# Tuning a minibinder against a Ruminococcus CDI immunity protein

A tryptophan, with its broad, flat indole ring, sits on a helix of the target, a CDI immunity protein domain-containing protein from Ruminococcus. Tyrosines, a phenylalanine and a leucine lie nearby, and a 93-residue minibinder faces this patch with its β-strands.

Target sequence: MVYKDRDISPEARKFYRMLKARPAQFLGCECITFLRTYMDGMVTADRLFNGTKNIIIPYGFTDFVEWYYGDNTCQDCFECVLKAEVDEKKALDKWFSLLDEYLTALGYDPIEMIQQ

Starting binder: MSKKRIRIKVVGDDDDDDDVMDKVEEPFLDFMEVVRDGDPTKESLKKFADKIKKGFPDDTFVKASMIDPNKIMVVVDDDDDLTFFFFAFEDED

The two are predicted to dock like this:
């Protein structure tokens, strides 16, 4: 058995690549608080319209982030990163850095840059 | 002796975590002797993961990753039984 069932969906990877390239265009600002809201909307829409659970945030990522910072009092991974980094833009950048680290540690590819 | 504190967190399925810990304990103790004398390296992490893998069937996926100079994550995927080991080595001041 391979990890394929626990990797983020191809659709989520495509979204993350676009978001990393132009975060302000998609979120309205370079801030992790907007990312959290945007992601909540995506998850809700997937459940309402598709009846499936796309893997958007990888399994165990919140646990990884809480461990990384030594802080298990956060409601989610976004709050945990923002609490530690303080600056909204730095937290957004760090969130993506942590996502790449986590995916790689699981044996998956990091978020690829958009091919030309 | 111990200039570093170690935080360990285990995250896995509701299966028998004691069995998994038994297989990791000896490699972990060996690894602790290595990091007592210095920081972990890519080479020492690979040896750590290889020792863990020997306690599991040959087709088990085991990977140790250095997240920070003082943080290590070990993933063990044993046929849908996924276990994470999180190690943090904190300097004692």
């Amino acid at each position: 058995m391979v990890y394929k069932d626990r990797d983020i969906s191809p659709e989520a990877r495509k979204f993350y690549r676009m978001l990393k390239a132009r975060p302000a265009q998609f979120l309205g600002c370079e801030c992790i608080t907007f990312l959290r809201t945007y992601m909540d909307g995506m998850v809700t829409a997937d459940r309402l319209f598709n009846g499936t659970k796309n893997i958007i945030i990888p399994y165990g990522f919140t646990d990884f982030v809480e461990w990384y910072y030594g802080d298990n009092t956060c409601q989610d991974c976004f709050e945990c990163v923002l609490k530690a980094e303080v600056d909204e833009k730095k937290a957004l950048d760090k969130w993506f850095s942590l996502l790449d680290e986590y995916l790689t540690a699981l044996g998956y590819d990091p978020i690829e840059m958009i091919q030309q | 002796m111990s200039k570093k504190r170690i935080r360990i967190k285990v995250v896995g399925d509701d299966d028998d975590d004691d069995d998994v810990m038994d297989k990791v304990e000896e490699p972990f103790l060996d690894f602790m002797e290595v990091v007592r004398d210095g920081d972990p390296t890519k080479e020492s992490l690979k040896k750590f993961a290889d020792k863990i893998k020997k306690g599991f069937p040959d087709d088990t996926f085991v990977k140790a990753s250095m997240i920070d100079p003082n943080k290590i994550m070990v993933v063990v995927d044993d046929d849908d039984d996924l276990t994470f080991f999180f190690f943090a080595f904190e300097d004692e001041d």

Every structure and every change in binding here is a computational prediction, not a measured result. Each round makes swaps in the working design, the best binder so far, and is judged against it.

## How does Val11→Glu/Phe86→Leu fare?

The pair ranks worse, and the model cannot place the variant reliably. Binder Phe86 lies against target Phe64 and Trp67, while Val11 grazes target Asp63. Losing an aromatic ring could hurt, as could putting one acid beside another, but the effects cannot be separated.

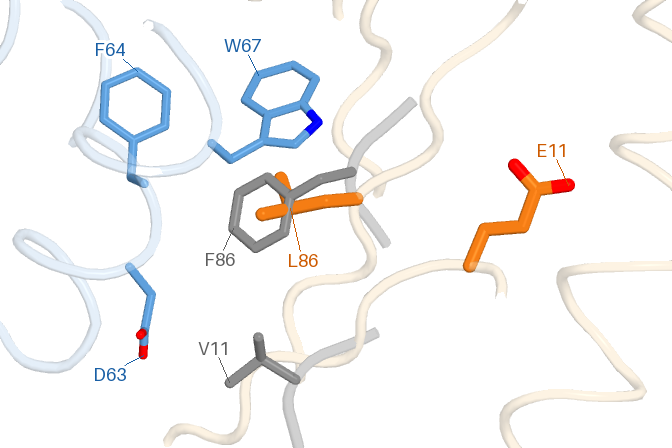
Val11→Glu/Phe86→Leu is laid onto the earlier pose by target Asp63, Phe64 and Trp67, with old side chains gray, new ones orange and target residues blue. Only one of the repeated predictions is pictured each time, with dashes for its possible hydrogen bonds; some don't hold up in repeat predictions, and the text doesn't count them.

## What does Ile67→Thr do?

Predicted binding is weaker, with no dependable pose. The binder's Ile67, on strand 2, nestles against target Phe64, Trp67 and Tyr68. Threonine is also branched, but smaller and more polar, so it probably fits these rings less well.

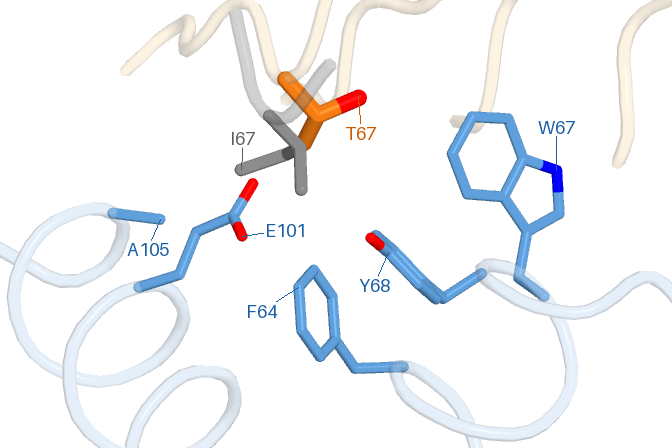
Ile67→Thr is shown with target Phe64, Trp67 and Tyr68.

## What comes of Lys71→His/Val75→Ser?

The calculation disfavors it and leaves the pose uncertain. On strand 3, binder Lys71 rests on target Trp67 and Tyr68, and Val75 on target Leu106. Both swaps remove aliphatic surface, and either might be responsible.

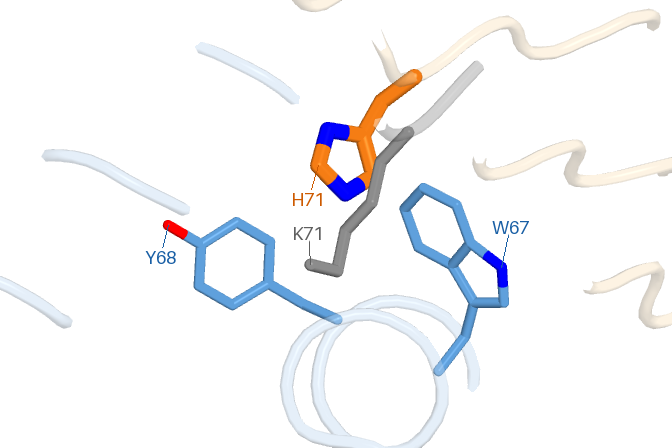
Lys71→His appears beside target Trp67 and Tyr68.

## And Met73→Asp/Phe87→Ser?

This variant is less likely to bind, by the model, and has no trustworthy placement. Binder Met73 lies among target Phe64, Tyr102 and Ala105, whereas Phe87 only brushes target Trp67. A charge in methionine's greasy surroundings is a plausible cause, though it is not tested alone.

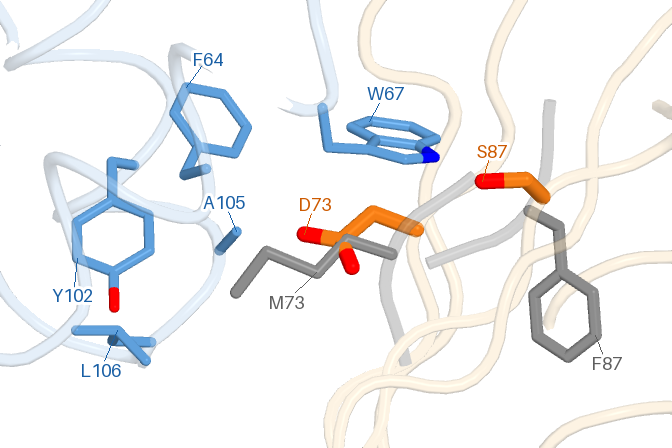
Met73→Asp/Phe87→Ser is overlaid on the earlier pose near target Phe64, Trp67, Tyr102 and Ala105.

## What happens with Lys71→Arg?

The swap brings a predicted loss, and the pose is unresolved. Arginine keeps the positive charge, so charge alone seems insufficient. Lysine's slim, flexible chain may suit target Trp67 and Tyr68 better than a broad guanidinium tip does.

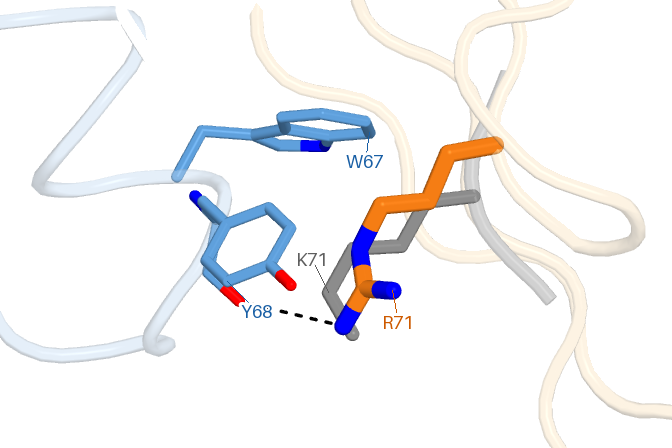
Lys71→Arg is drawn with target Trp67 and Tyr68.

## Where does Met73→Tyr/Leu82→Ala lead?

It ranks worse, without a credible pose. A rigid tyrosine may crowd the space that binder Met73 fills, while alanine lacks the reach of Leu82, on strand 4, toward target Arg6 and Tyr59. Either could account for the result.

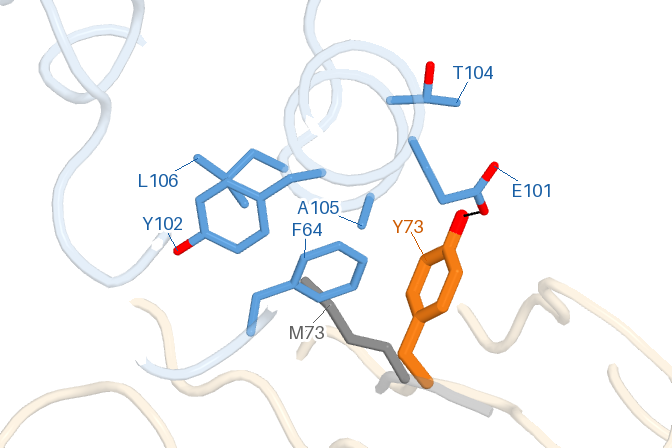
Met73→Tyr is shown among target Phe64, Tyr102, Ala105 and Leu106.

## What is the effect of Lys63→Gln?

Predicted binding is about the same, so the working design keeps lysine. Binder Lys63, on strand 2, hydrogen-bonds to the backbone of target Thr104; glutamine bonds to the backbones of Thr104 and Ala105. Binder Phe61 also picks up target Met1. A neutral donor apparently serves as well as a charged one.

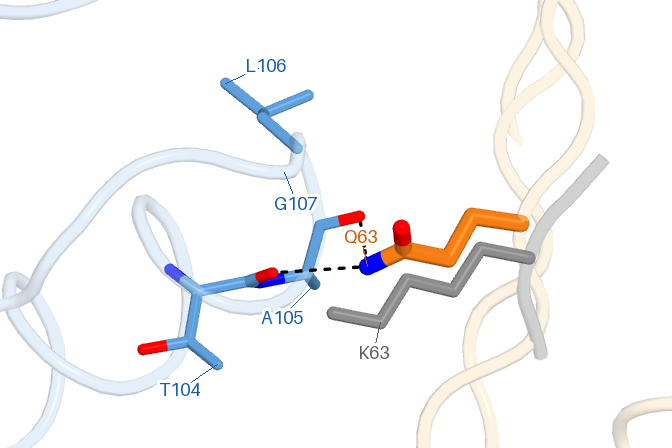
Lys63→Gln sits by target Thr104 and Ala105.

## How does Asp79→Gly fare?

The calculation favors it, and it enters the working design. Binder Asp79, in a loop, has no lasting contact with the target, while glycine lightly touches target Val2, Tyr3, Lys4 and Arg6. Such faint contacts explain little, but glycine's flexibility and lack of a side chain may let the loop settle closer.

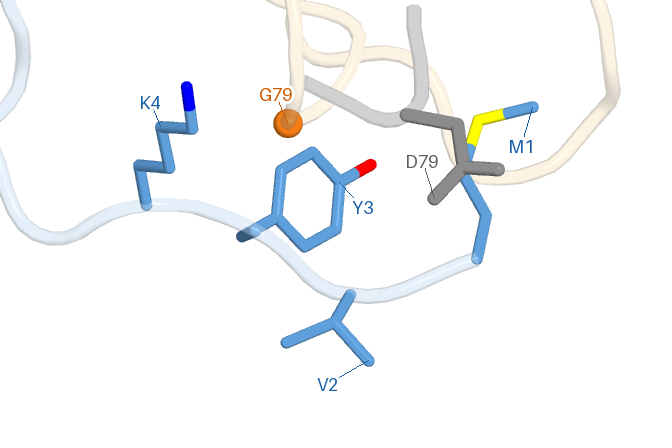
Asp79→Gly is shown near target Met1, Val2, Tyr3 and Lys4.

## What does Asp13→Asn do?

The ranking is essentially unchanged, and the swap is not kept. Binder Asp13, in the loop after strand 1, rests on target Tyr59 and hydrogen-bonds to it, whereas asparagine makes no persistent contact. That interaction seems to count for little in this design.

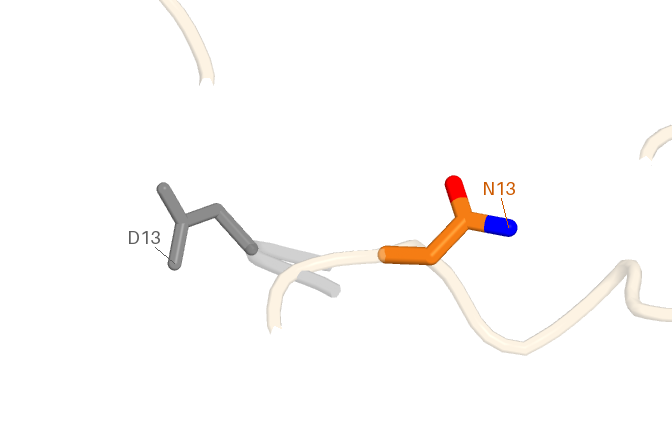
Asp13→Asn is shown with the old binder laid onto the new pose and no target residue close enough to draw.

## What comes of Gly12→Ser/Asp68→Lys?

Predicted binding is stronger, and both swaps carry forward. Binder position 12 skims target Tyr59 before and after. Binder Lys68 stays against target Tyr68 but lacks aspartate's hydrogen bond to it. Meanwhile, binder Lys71 gains a hydrogen bond to the backbone of target Trp67, and Met73 reaches that tryptophan too. Closer seating there may explain the gain, though neither swap can be credited alone.

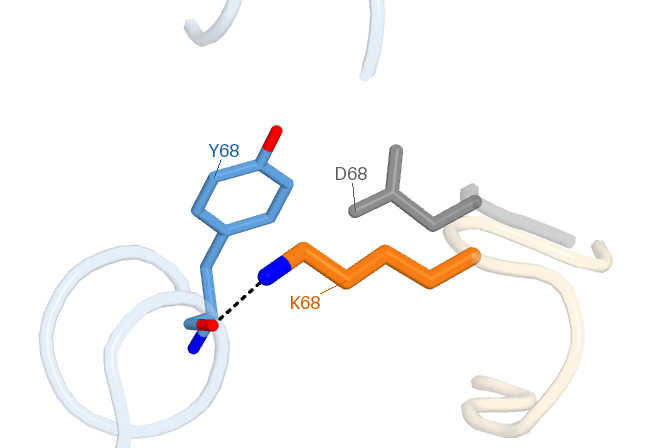
Asp68→Lys is drawn beside target Tyr68.

## What happens with Phe61→Leu?

The result is a large predicted loss. Binder Phe61, on strand 2, covers target Leu106 and Gly107; leucine meets target Tyr3 instead. Other contacts appear: binder Lys9 forms a salt bridge with target Glu66, Val75 touches Leu106, and Asp77 touches Tyr3. They do not compensate, suggesting that the flat ring at this helix end matters more.

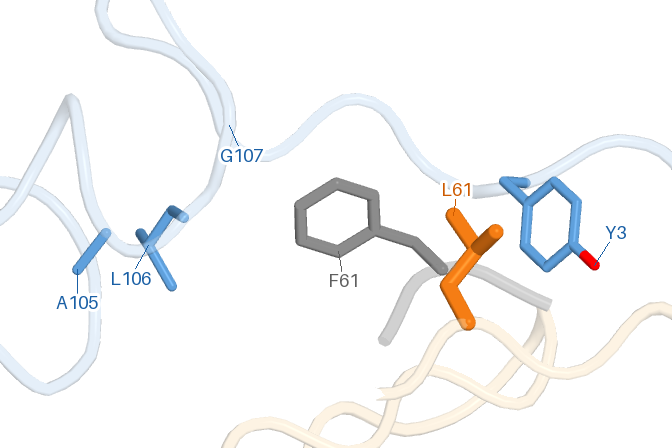
Phe61→Leu appears with target Tyr3, Leu106 and Gly107.

## And Ile67→Ser?

It ranks far worse. Serine keeps contact with target Tyr68 and hydrogen-bonds to target Glu101, but gives up isoleucine's packing against Phe64 and Trp67. As with threonine, a small polar group appears to be a poor substitute for hydrophobic bulk.

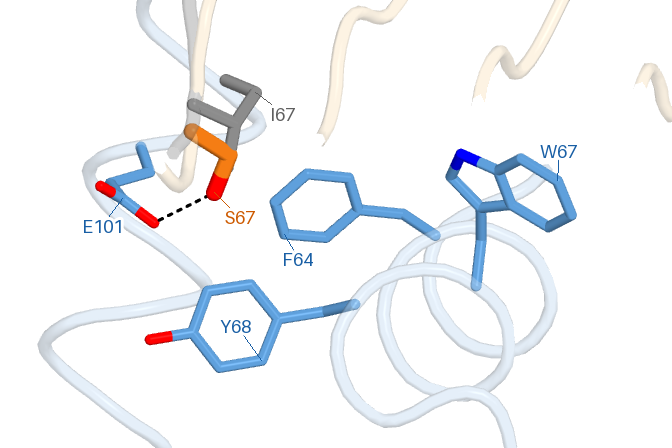
Ile67→Ser is shown with target Phe64, Trp67, Tyr68 and Glu101.

## What does Asp13→Asn do alongside Ser12 and Lys68?

Here it gives a predicted gain and joins the working design. In this setting binder Asp13 merely leans on target Tyr59; asparagine keeps that contact and adds a hydrogen bond through its backbone. Binder Gly79 and Asp80 also gain backbone hydrogen bonds to target Arg6. The same swap was neutral earlier, so its value seems to depend on the surrounding design.

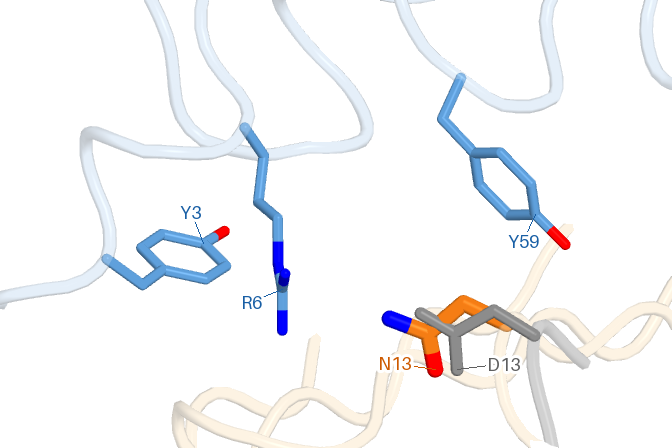
Asp13→Asn is drawn near target Tyr3, Arg6 and Tyr59.

## What is the effect of Ala88→Ser?

The variant is more likely to bind, by the model, and becomes the working design. Binder Ala88, on strand 4, only grazes target Trp67. Serine hydrogen-bonds to it, and so does the backbone of neighboring Phe87. A small hydroxyl probably helps secure the strand without crowding the tryptophan.

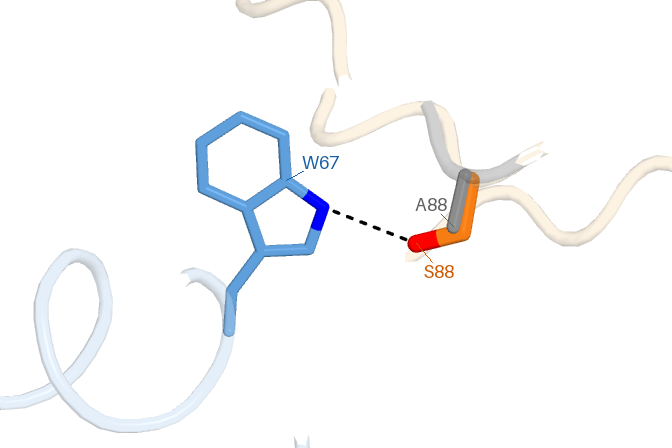
Ala88→Ser sits beside target Trp67.

## Where does Ile67→Tyr/Lys71→Ile lead?

Predicted binding is much weaker, and no reliable pose emerges. Tyrosine may be too bulky for the niche among target Phe64, Trp67 and Tyr68. Isoleucine at binder position 71 cannot reproduce lysine's side-chain hydrogen bond to the Trp67 backbone. Either or both could be at fault.

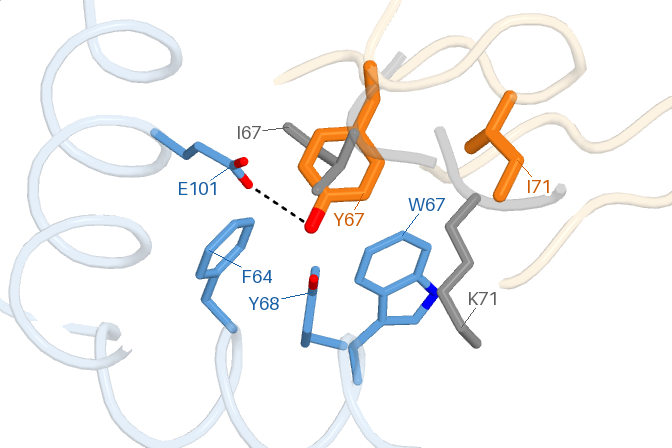
Ile67→Tyr/Lys71→Ile is shown with target Phe64, Trp67, Tyr68 and Glu101.

## How does Asn13→Gly fare?

The calculation disfavors it, so asparagine stays. Glycine hardly reaches target Tyr59, losing asparagine's packing and backbone hydrogen bond. Binder Asp80 also loses its bond to target Arg6, although Phe84 gains contact with target Gly60. A side chain here probably helps hold the loop in place.

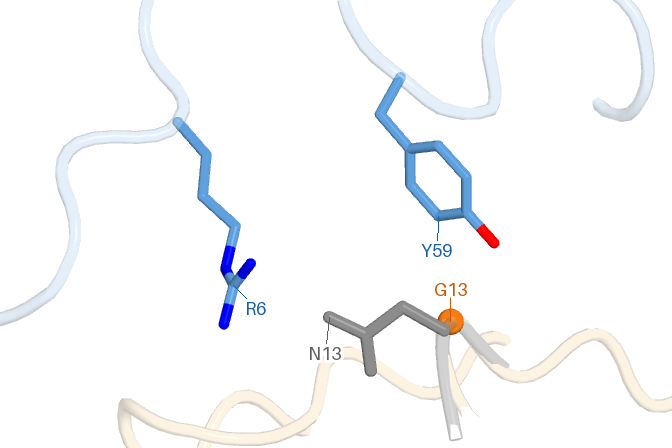
Asn13→Gly appears with target Arg6 and Tyr59.

## What does this target want from a binder?

The best design carries Gly12→Ser/Asp13→Asn/Asp68→Lys/Asp79→Gly/Ala88→Ser. It ranks far better than the start, and its modelled interface is confident.

Final binder: MSKKRIRIKVVSNDDDDDDVMDKVEEPFLDFMEVVRDGDPTKESLKKFADKIKKGFPDDTFVKASMIKPNKIMVVVDDGDDLTFFFFSFEDED

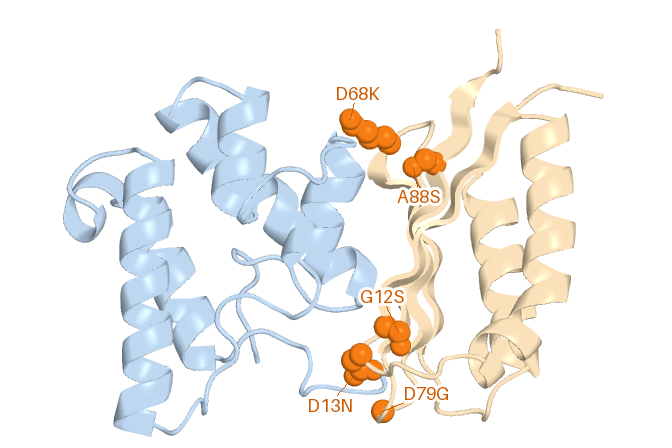
The final complex shows the target in pale blue and the binder in pale orange, with side chains that differ from the start as orange spheres.

The predictions favor a hydrophobic center fitted to target Phe64, Trp67, Tyr68, Tyr102 and Leu106. The clearest preferences are for a medium-sized nonpolar side chain at binder Ile67, a flat ring at Phe61 and a slender lysine at 71. Binder Met73, Leu82 and Phe86, changed only in pairs, complete this packing along with the untested Phe84.

Around that center, the model favors polar anchors: binder Ser88 for target Trp67, Asn13 beside Ser12 for target Tyr59, and a glycine at 79 in the loop that meets target Arg6. Binder position 63 accepts lysine or glutamine as a donor. In the final model, binder Lys9 also forms salt bridges with target Asp63 and Glu66, and Asp77 with target Arg6.

The predictions argue against small polar residues at binder position 67, leucine at 61, arginine at 71 and glycine at 13. New hydrogen bonds and salt bridges appear to help only when the central packing survives.